# Editing a nanobody against a DUF2203 domain-containing protein

A glutamate stands out on this face of the target, a DUF2203 domain-containing protein from Actinomycetota. It sits on a helix, between a patch of small hydrophobic side chains and a strand leading into an acidic loop. All structures and outcomes here were predicted by computer, and none was measured.

Target sequence: MPDRMFTPAEANSALSEVRPAAERLVGVRRRMRELEHTQGALVTAIGGNGGGYAASDLNAAQTELLGLADVAVACVGRLEEIGVVVKDLDTGLLDFPACRPGPDGELAEVELCWQVGEATVSQWHVPGEGFAGRKPIDWDE

Starting nanobody: DVQLQASGGGSVQAGGSLRLSCVASQNVLSISIAGWYRQVPGSQRERVALIYGRITNYAGSVEGRFTISRDNAKNSIYLQMNNLKPEDSAVYYCRAVRGGDYWGQGTQVTVSS

Predicted starting complex, target first:
């Protein structure tokens, strides 16, 4: 598939498609974490004498986890089709590949950064620096 | 820190098979969306196959020919590539993402006509 490089305006325009998929991913991950916690408690109960119907509840939790995992993979796939890179499944941290003018006017590859809950794409960082390296966007186009 | 190491690339004639391996320095592959991406020079990386729990997902261009698997005891995932075609030639990267996004170094696959 062809690569996509975003301007800040294009990244913000893409949020109409990106936000629903990212919010769904975070919601699915939240439910998965809840079920993983419940699954841990059920395994302990089975070992501690909760046998028969605790096993049925464990099977139900495992079945739901399978469905949620399928949705999570689909959300990641959809975001990648848009051209966005998922950096953290639990927080919904995403990067948009972009170019920024360097000191000599030459374009450098950077990442526009957005996390579920933020209103707009307003931050960038050097590839690899992540959320901690965020700086406000300081260029047009 | 998590390190992923990919191996198993090489040259093969069309119709042949290769098996790629990716080993993690920590137990992250069992709890992450893990998988394989490939890149031809001048293009972005494209998804080839993902594994997450018991779910597998394949790009349409490789479905039926490639199989992803995981061995938790070895902290590894694998990509079995059968019936290889020249268009499968690329650098293949393994990846794991959950609370961080980790990539292995690439391993070259070259399929000649």
């Amino acid at each position: 598939m062809p690569d996509r490089m975003f301007t800040p305006a294009e990244a913000n325009s893409a949020l109409s498609e990106v936000r629903p998929a990212a919010e769904r991913l975070v919601g699915v991950r939240r439910r998965m974490r809840e079920l993983e916690h419940t699954q841990g408690a059920l395994v302990t109960a089975i070992g501690g004498n909760g046998g028969g119907y605790a096993a049925s509840d464990l099977n139900a939790a495992q079945t739901e986890l399978l469905g949620l995992a399928d949705v999570a993979v689909a959300c990641v796939g959809r975001l990648e089709e848009i051209g966005v890179v998922v950096k953290d499944l639990d927080t919904g941290l995403l990067d948009f590949p972009a170019c920024r003018p360097g000191p000599d006017g030459e374009l450098a590859e950077v990442e526009l950064c957005w996390q579920v809950g933020e209103a707009t794409v307003s931050q960038w960082h050097v590839p690899g620096e992540g959320f901690a390296g965020r700086k406000p966007i300081d260029w047009d186009e | 820190d998590v390190q992923l190491q990919a191996s198993g690339g090489g040259s093969v004639q069309a119709g042949g098979s290769l098996r790629l391996s990716c080993v993690a320095s920590q137990n992250v592959l069992s709890i992450s969306i893990a998988g394989w991406y490939r890149q031809v020079p001048g293009s972005q990386r494209e998804r080839v196959a993902l594994i997450y729990g018991r779910i597998t997902n394949y790009a349409g261009s490789v479905e039926g020919r490639f199989t992803i698997s995981r061995d938790n005891a070895k902290n590894s995932i694998y990509l079995q590539m059968n019936n290889l075609k020249p268009e499968d030639s690329a650098v293949y990267y393994c990846r794991a993402v959950r609370g961080g996004d980790y990539w292995g170094q690439g391993t070259q696959v070259t399929v000649s006509s």

Numbering runs sequentially along each chain, without an antibody scheme. In the starting model, the binder's Tyr37 and Arg95 met that glutamate, Glu80. CDR1 and CDR2 covered the helical patch around the target's Val73, while CDR3 followed its strand and loop from Val86 to Asp90. Each candidate was made from the best design so far, called the parent sequence, and compared with it.

## 1. V97T

With V97T, predicted binding was far weaker. The binder's Val97, in CDR3, had rested against the target's Lys87 and Leu89, and the candidate could not be placed reliably. Threonine has nearly the same shape but trades a methyl for a hydroxyl, which probably suited these hydrocarbon surfaces poorly.

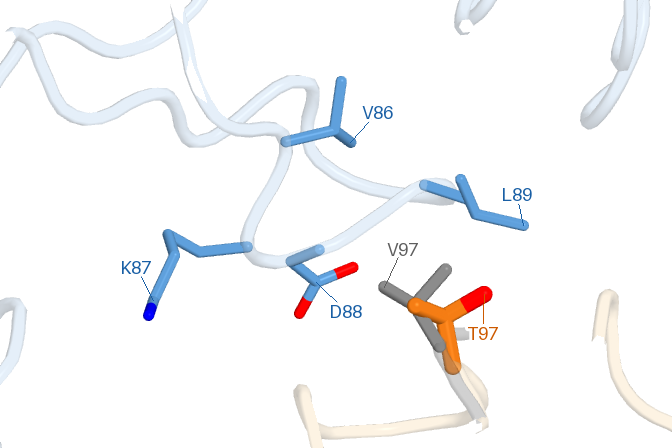
V97T laid onto the parent's pose near target Lys87 and Leu89, with the old side chain gray, the new one orange and target residues blue. The close-ups each come from a single predicted structure, whose polar contacts are dashed; the description keeps to bonds found in a majority of the models.

## 2. Y52Q

The Y52Q candidate scored far below the parent sequence. In CDR2, Tyr52 had hydrogen-bonded to the target's Arg29 and covered Met32, Ala69, Ala72 and Val73. No dependable pose emerged with glutamine, which can form hydrogen bonds but presumably could not replace a broad ring on this mostly nonpolar patch.

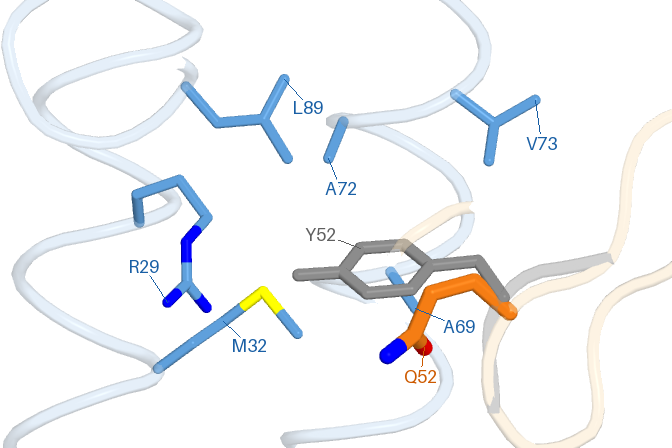
Y52Q overlaid on the parent's pose, with target Arg29, Met32, Ala69, Ala72 and Val73.

## 3. R98P

R98P was expected to give a weaker binder. Arg98 in CDR3 had lain against the target's Leu89, shared a backbone hydrogen bond with it and formed a salt bridge with Asp90, though it also sat near the like-charged Arg29.

Proline replaced these contacts with a backbone hydrogen bond to Arg29. Elsewhere, the binder's Ile33 lost Val73 and Val76, and its Ile55 lost Leu66. Proline's rigid ring and missing amide hydrogen may have disrupted the backbone pairing and shifted the nanobody.

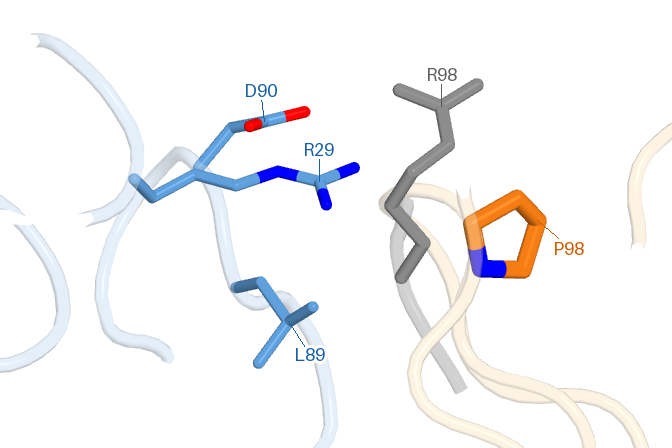
R98P beside target Arg29, Leu89 and Asp90.

## 4. R95L

R95L made predicted binding much weaker. Arg95, at the base of CDR3, had formed a salt bridge with the target's Glu80 and a hydrogen bond to the Val86 backbone. Leucine can do neither, which likely explains why the model found no convincing arrangement.

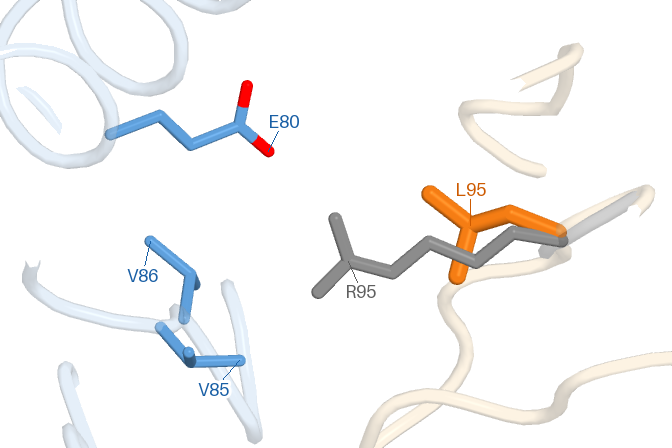
R95L superimposed on the parent's pose near target Glu80, Val85 and Val86.

## 5. R54G, I55G and R98L

Together, R54G, I55G and R98L scored far below the parent sequence. In CDR2, Arg54 had only grazed the target's Gln62 and Leu66, while Ile55 had leaned on Leu66, Ala69 and Asp70. Arg98 had supplied the CDR3 contacts with Leu89 and Asp90.

The resulting pose was uncertain. Adjacent glycines might have loosened CDR2, but this candidate could not separate the effects of its edits.

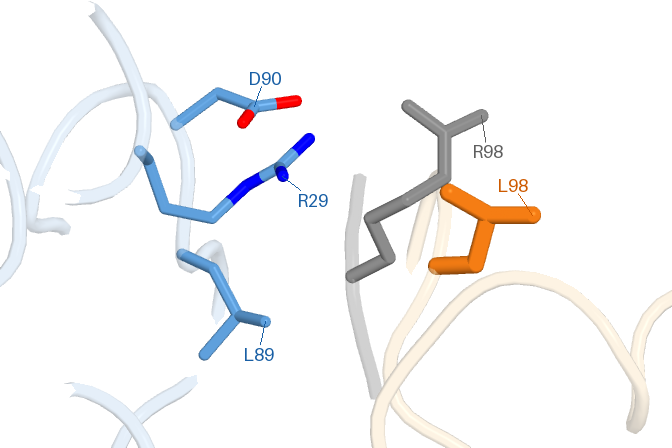
R98L laid onto the parent's pose beside target Arg29, Leu89 and Asp90.

## 6. L50I

L50I was expected to produce a much weaker binder. Leu50 in CDR2 had touched the target's Val73, and isoleucine still did, so the contacts did not explain the drop. Branching closer to the backbone may have fitted poorly here.

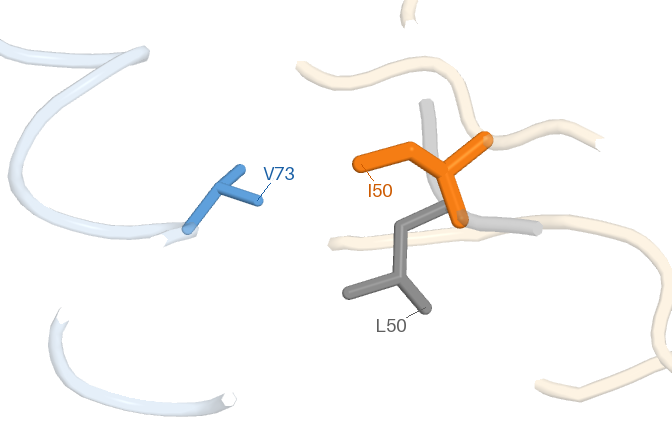
L50I next to target Val73.

## 7. Y52L

Predicted binding fell steeply with Y52L. Leucine offered a nonpolar side chain where the binder's Tyr52 had spanned the target's Met32, Ala69, Ala72 and Val73 and bonded to Arg29, yet no reliable pose resulted. Taken with glutamine, this suggested that the ring's size and flat shape mattered beyond simple hydrophobicity.

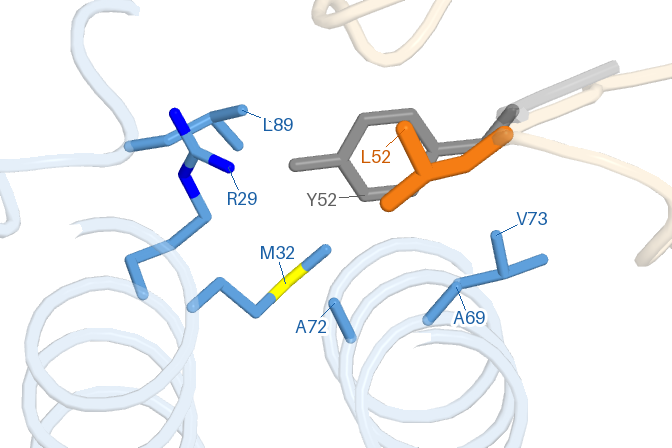
Y52L with target Arg29, Met32, Ala69, Ala72 and Val73.

## 8. L50I, I55E and D101A

The combination of L50I, I55E and D101A scored well below the parent sequence, a large loss that left the pose unresolved. Leu50 had met the target's Val73, Ile55 had touched Leu66, Ala69 and Asp70, and Asp101 in CDR3 had formed a salt bridge with Lys87.

Glutamate might be repelled by Asp70, and alanine cannot keep a salt bridge. However, L50I alone had already caused a large drop, so neither other edit could be judged.

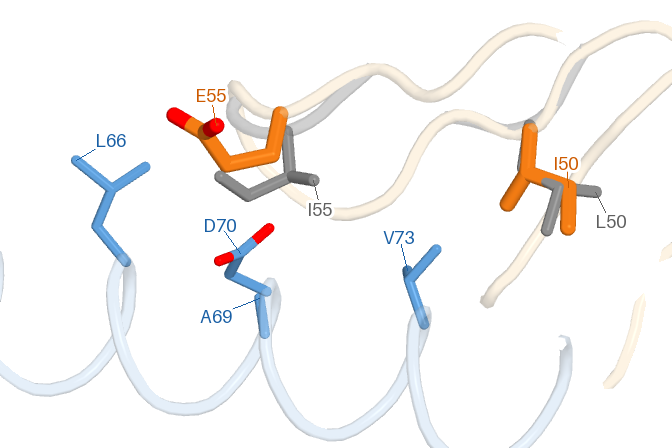
I55E and L50I overlaid on the parent's pose near target Leu66, Ala69, Asp70 and Val73.

## 9. G99N

With G99N, predicted binding was stronger. Gly99 in CDR3 had only brushed the target's Asp88. Asparagine settled against that residue and hydrogen-bonded to both Asp88 and Asp90, while the binder's Gly100 gained a backbone hydrogen bond with Lys87.

A neutral amide can donate hydrogen bonds to carboxylates, which plausibly suited this acidic loop. The candidate became the parent sequence.

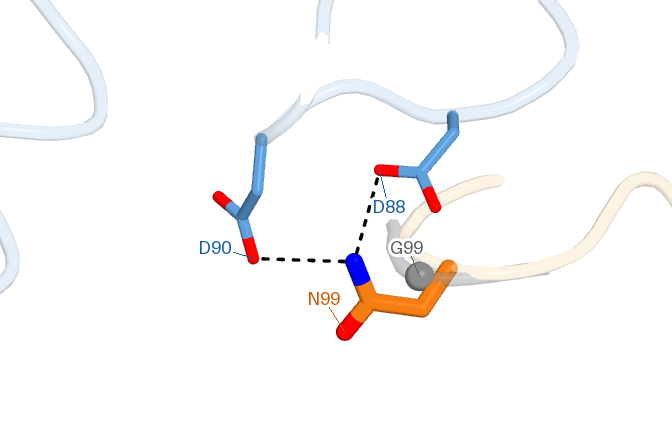
G99N beside target Asp88 and Asp90.

## 10. I55V

I55V scored about level with the parent sequence. Valine kept the contacts that this CDR2 position had made with the target's Leu66, Ala69 and Asp70, so isoleucine's extra carbon apparently added little. The edit was not carried forward.

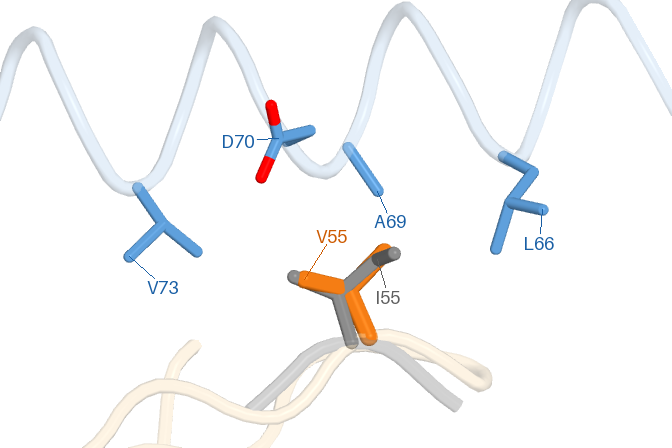
I55V with target Leu66, Ala69, Asp70 and Val73.

## 11. V97A

The V97A candidate was expected to be a far weaker binder. In the current parent sequence, Val97 touched the target's Val86, Lys87 and Leu89, and with alanine the model could not settle on a placement. Alongside the threonine result, this suggested that the position needed both bulk and a nonpolar surface.

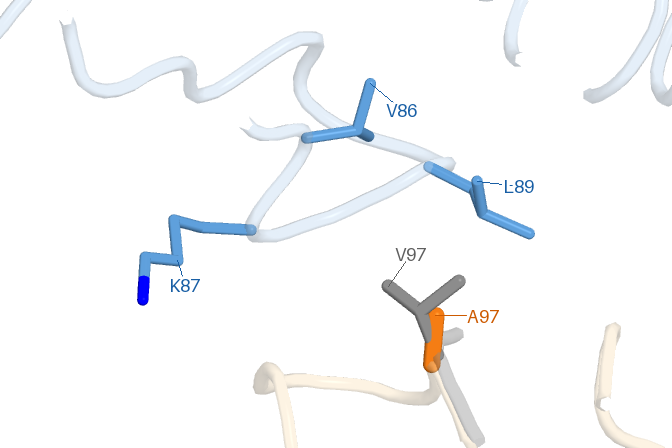
V97A superimposed on the parent's pose near target Val86, Lys87 and Leu89.

## 12. Y52I, V97I and N99D

Predicted binding was much weaker with Y52I, V97I and N99D, and no trustworthy pose emerged. The edits removed the ring from the target's helical patch, enlarged the side chain beside Lys87 and Leu89, and put an acid where asparagine had bonded to Asp88 and Asp90. Lost coverage, crowding and charge repulsion were all plausible causes, but none was isolated.

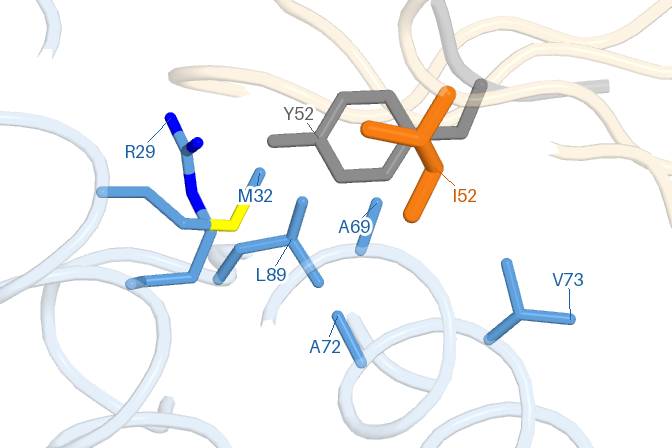
Y52I near target Arg29, Met32, Ala69, Ala72 and Val73.

## 13. I33E

I33E scored far below the parent sequence. Ile33 in CDR1 had nestled against the target's Val73, Val76 and Leu89, and the candidate's placement was uncertain. Burying a carboxylate among these hydrophobic residues would probably cost hydration without supplying a charged partner.

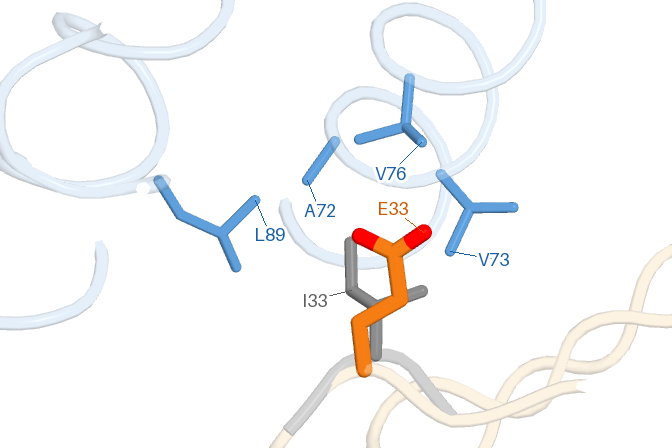
I33E laid onto the parent's pose near target Ala72, Val73, Val76 and Leu89.

## 14. R95W

R95W was expected to make a much weaker binder. The salt bridge from Arg95 to the target's Glu80 and its hydrogen bond to the Val86 backbone gave way to a glancing contact with Val76. As with leucine, hydrophobic bulk seemed no substitute for arginine's charge and reach.

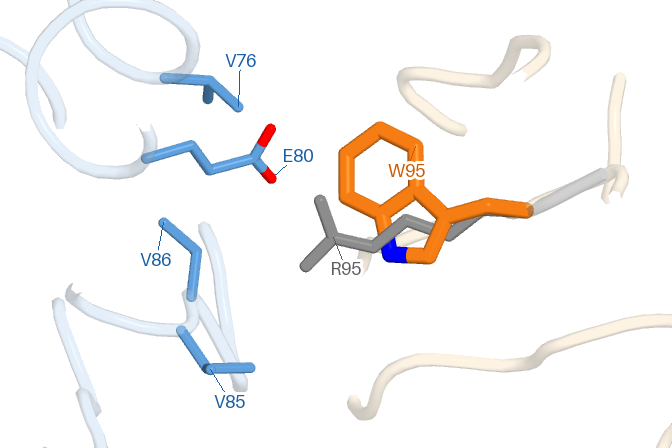
R95W with target Val76, Glu80, Val85 and Val86.

## 15. R98L

On its own, R98L gave stronger predicted binding. In this parent sequence, Arg98 no longer formed a salt bridge with the target's Asp90 but still sat near Arg29. Leucine removed that like-charge pairing while keeping both the side-chain contact and the backbone hydrogen bond with Leu89, which proline had lost.

Relief of repulsion was the likely benefit, and the edit was carried forward. Its presence in candidate 5 had been a poor guide, since both the accompanying edits and the parent sequence differed there.

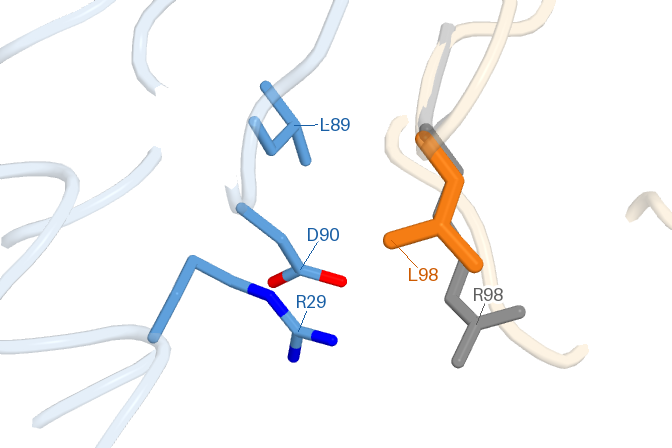
R98L beside target Arg29, Leu89 and Asp90.

## 16. I33M, Y52F and I55G

The candidate with I33M, Y52F and I55G scored above the parent sequence. Met33 kept the target's Val73, Val76 and Leu89 and also reached Ala72. Phe52 gave up the hydrogen bond to Arg29 but lay against that residue and still covered Met32, Ala69, Ala72 and Val73. Gly55 lost isoleucine's packing and only skimmed Asp70 and Val73.

In the framework, Gln44 gained hydrogen bonds involving the target's Asp3 and Arg4, and Arg47 gained contact with Gly77. In CDR3, Asn99 stopped leaning on Asp88, and Gly100 lost its backbone bond to Lys87.

Better coverage of the nonpolar patch may have helped, but no single edit could take the credit. All three were kept.

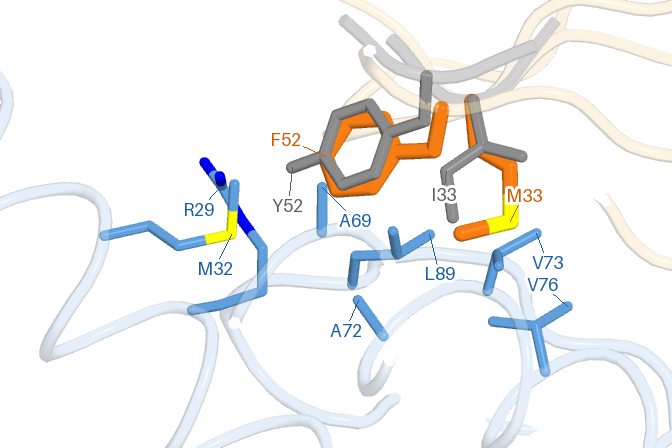
Y52F and I33M with target Arg29, Met32, Ala69, Ala72, Val73, Val76 and Leu89.

## The resulting design

Candidate 16 was the best overall, carrying I33M, Y52F, I55G, R98L and G99N. Its predicted binding was far stronger than the starting nanobody's, and its interface was modelled with confidence.

Final sequence: DVQLQASGGGSVQAGGSLRLSCVASQNVLSISMAGWYRQVPGSQRERVALIFGRGTNYAGSVEGRFTISRDNAKNSIYLQMNNLKPEDSAVYYCRAVLNGDYWGQGTQVTVSS

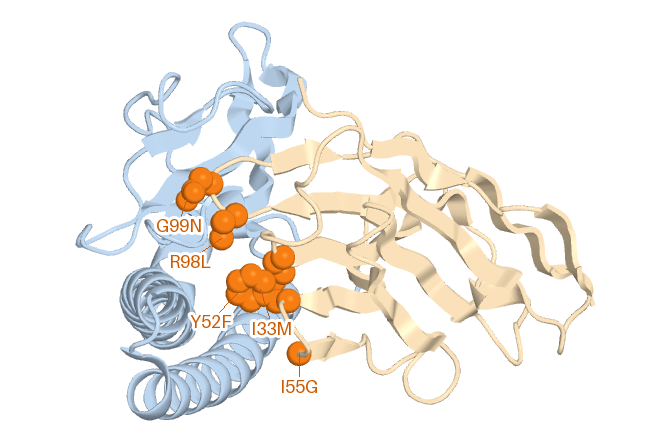
The whole final complex, with the target pale blue, the binder pale orange and side chains that differ from the start as orange spheres.

## What this target wants from a binder

On the helical patch around the target's Val73, the predictions favored a hydrophobic side chain at binder position 33, leucine at 50 and an aromatic ring at 52. The ring's hydroxyl appeared dispensable, at least in combination. Position 55 was more forgiving, accepting valine and, alongside other edits, glycine.

At the target's Glu80, they favored keeping Arg95, which also held the Val86 backbone. The binder's Tyr37 and Arg47 met the same glutamate in the final model, though neither was varied.

Along the target's strand and loop, they favored valine at binder position 97, leucine at 98 with its backbone paired to Leu89, and asparagine at 99 facing Asp88 and Asp90. The binder's Asp101 kept its salt bridge to Lys87 but was never tested alone.

The predictions argued against an acid at 33, isoleucine at 50, losing the ring at 52, hydrophobic replacements at 95, a smaller or more polar residue at 97, and proline at 98.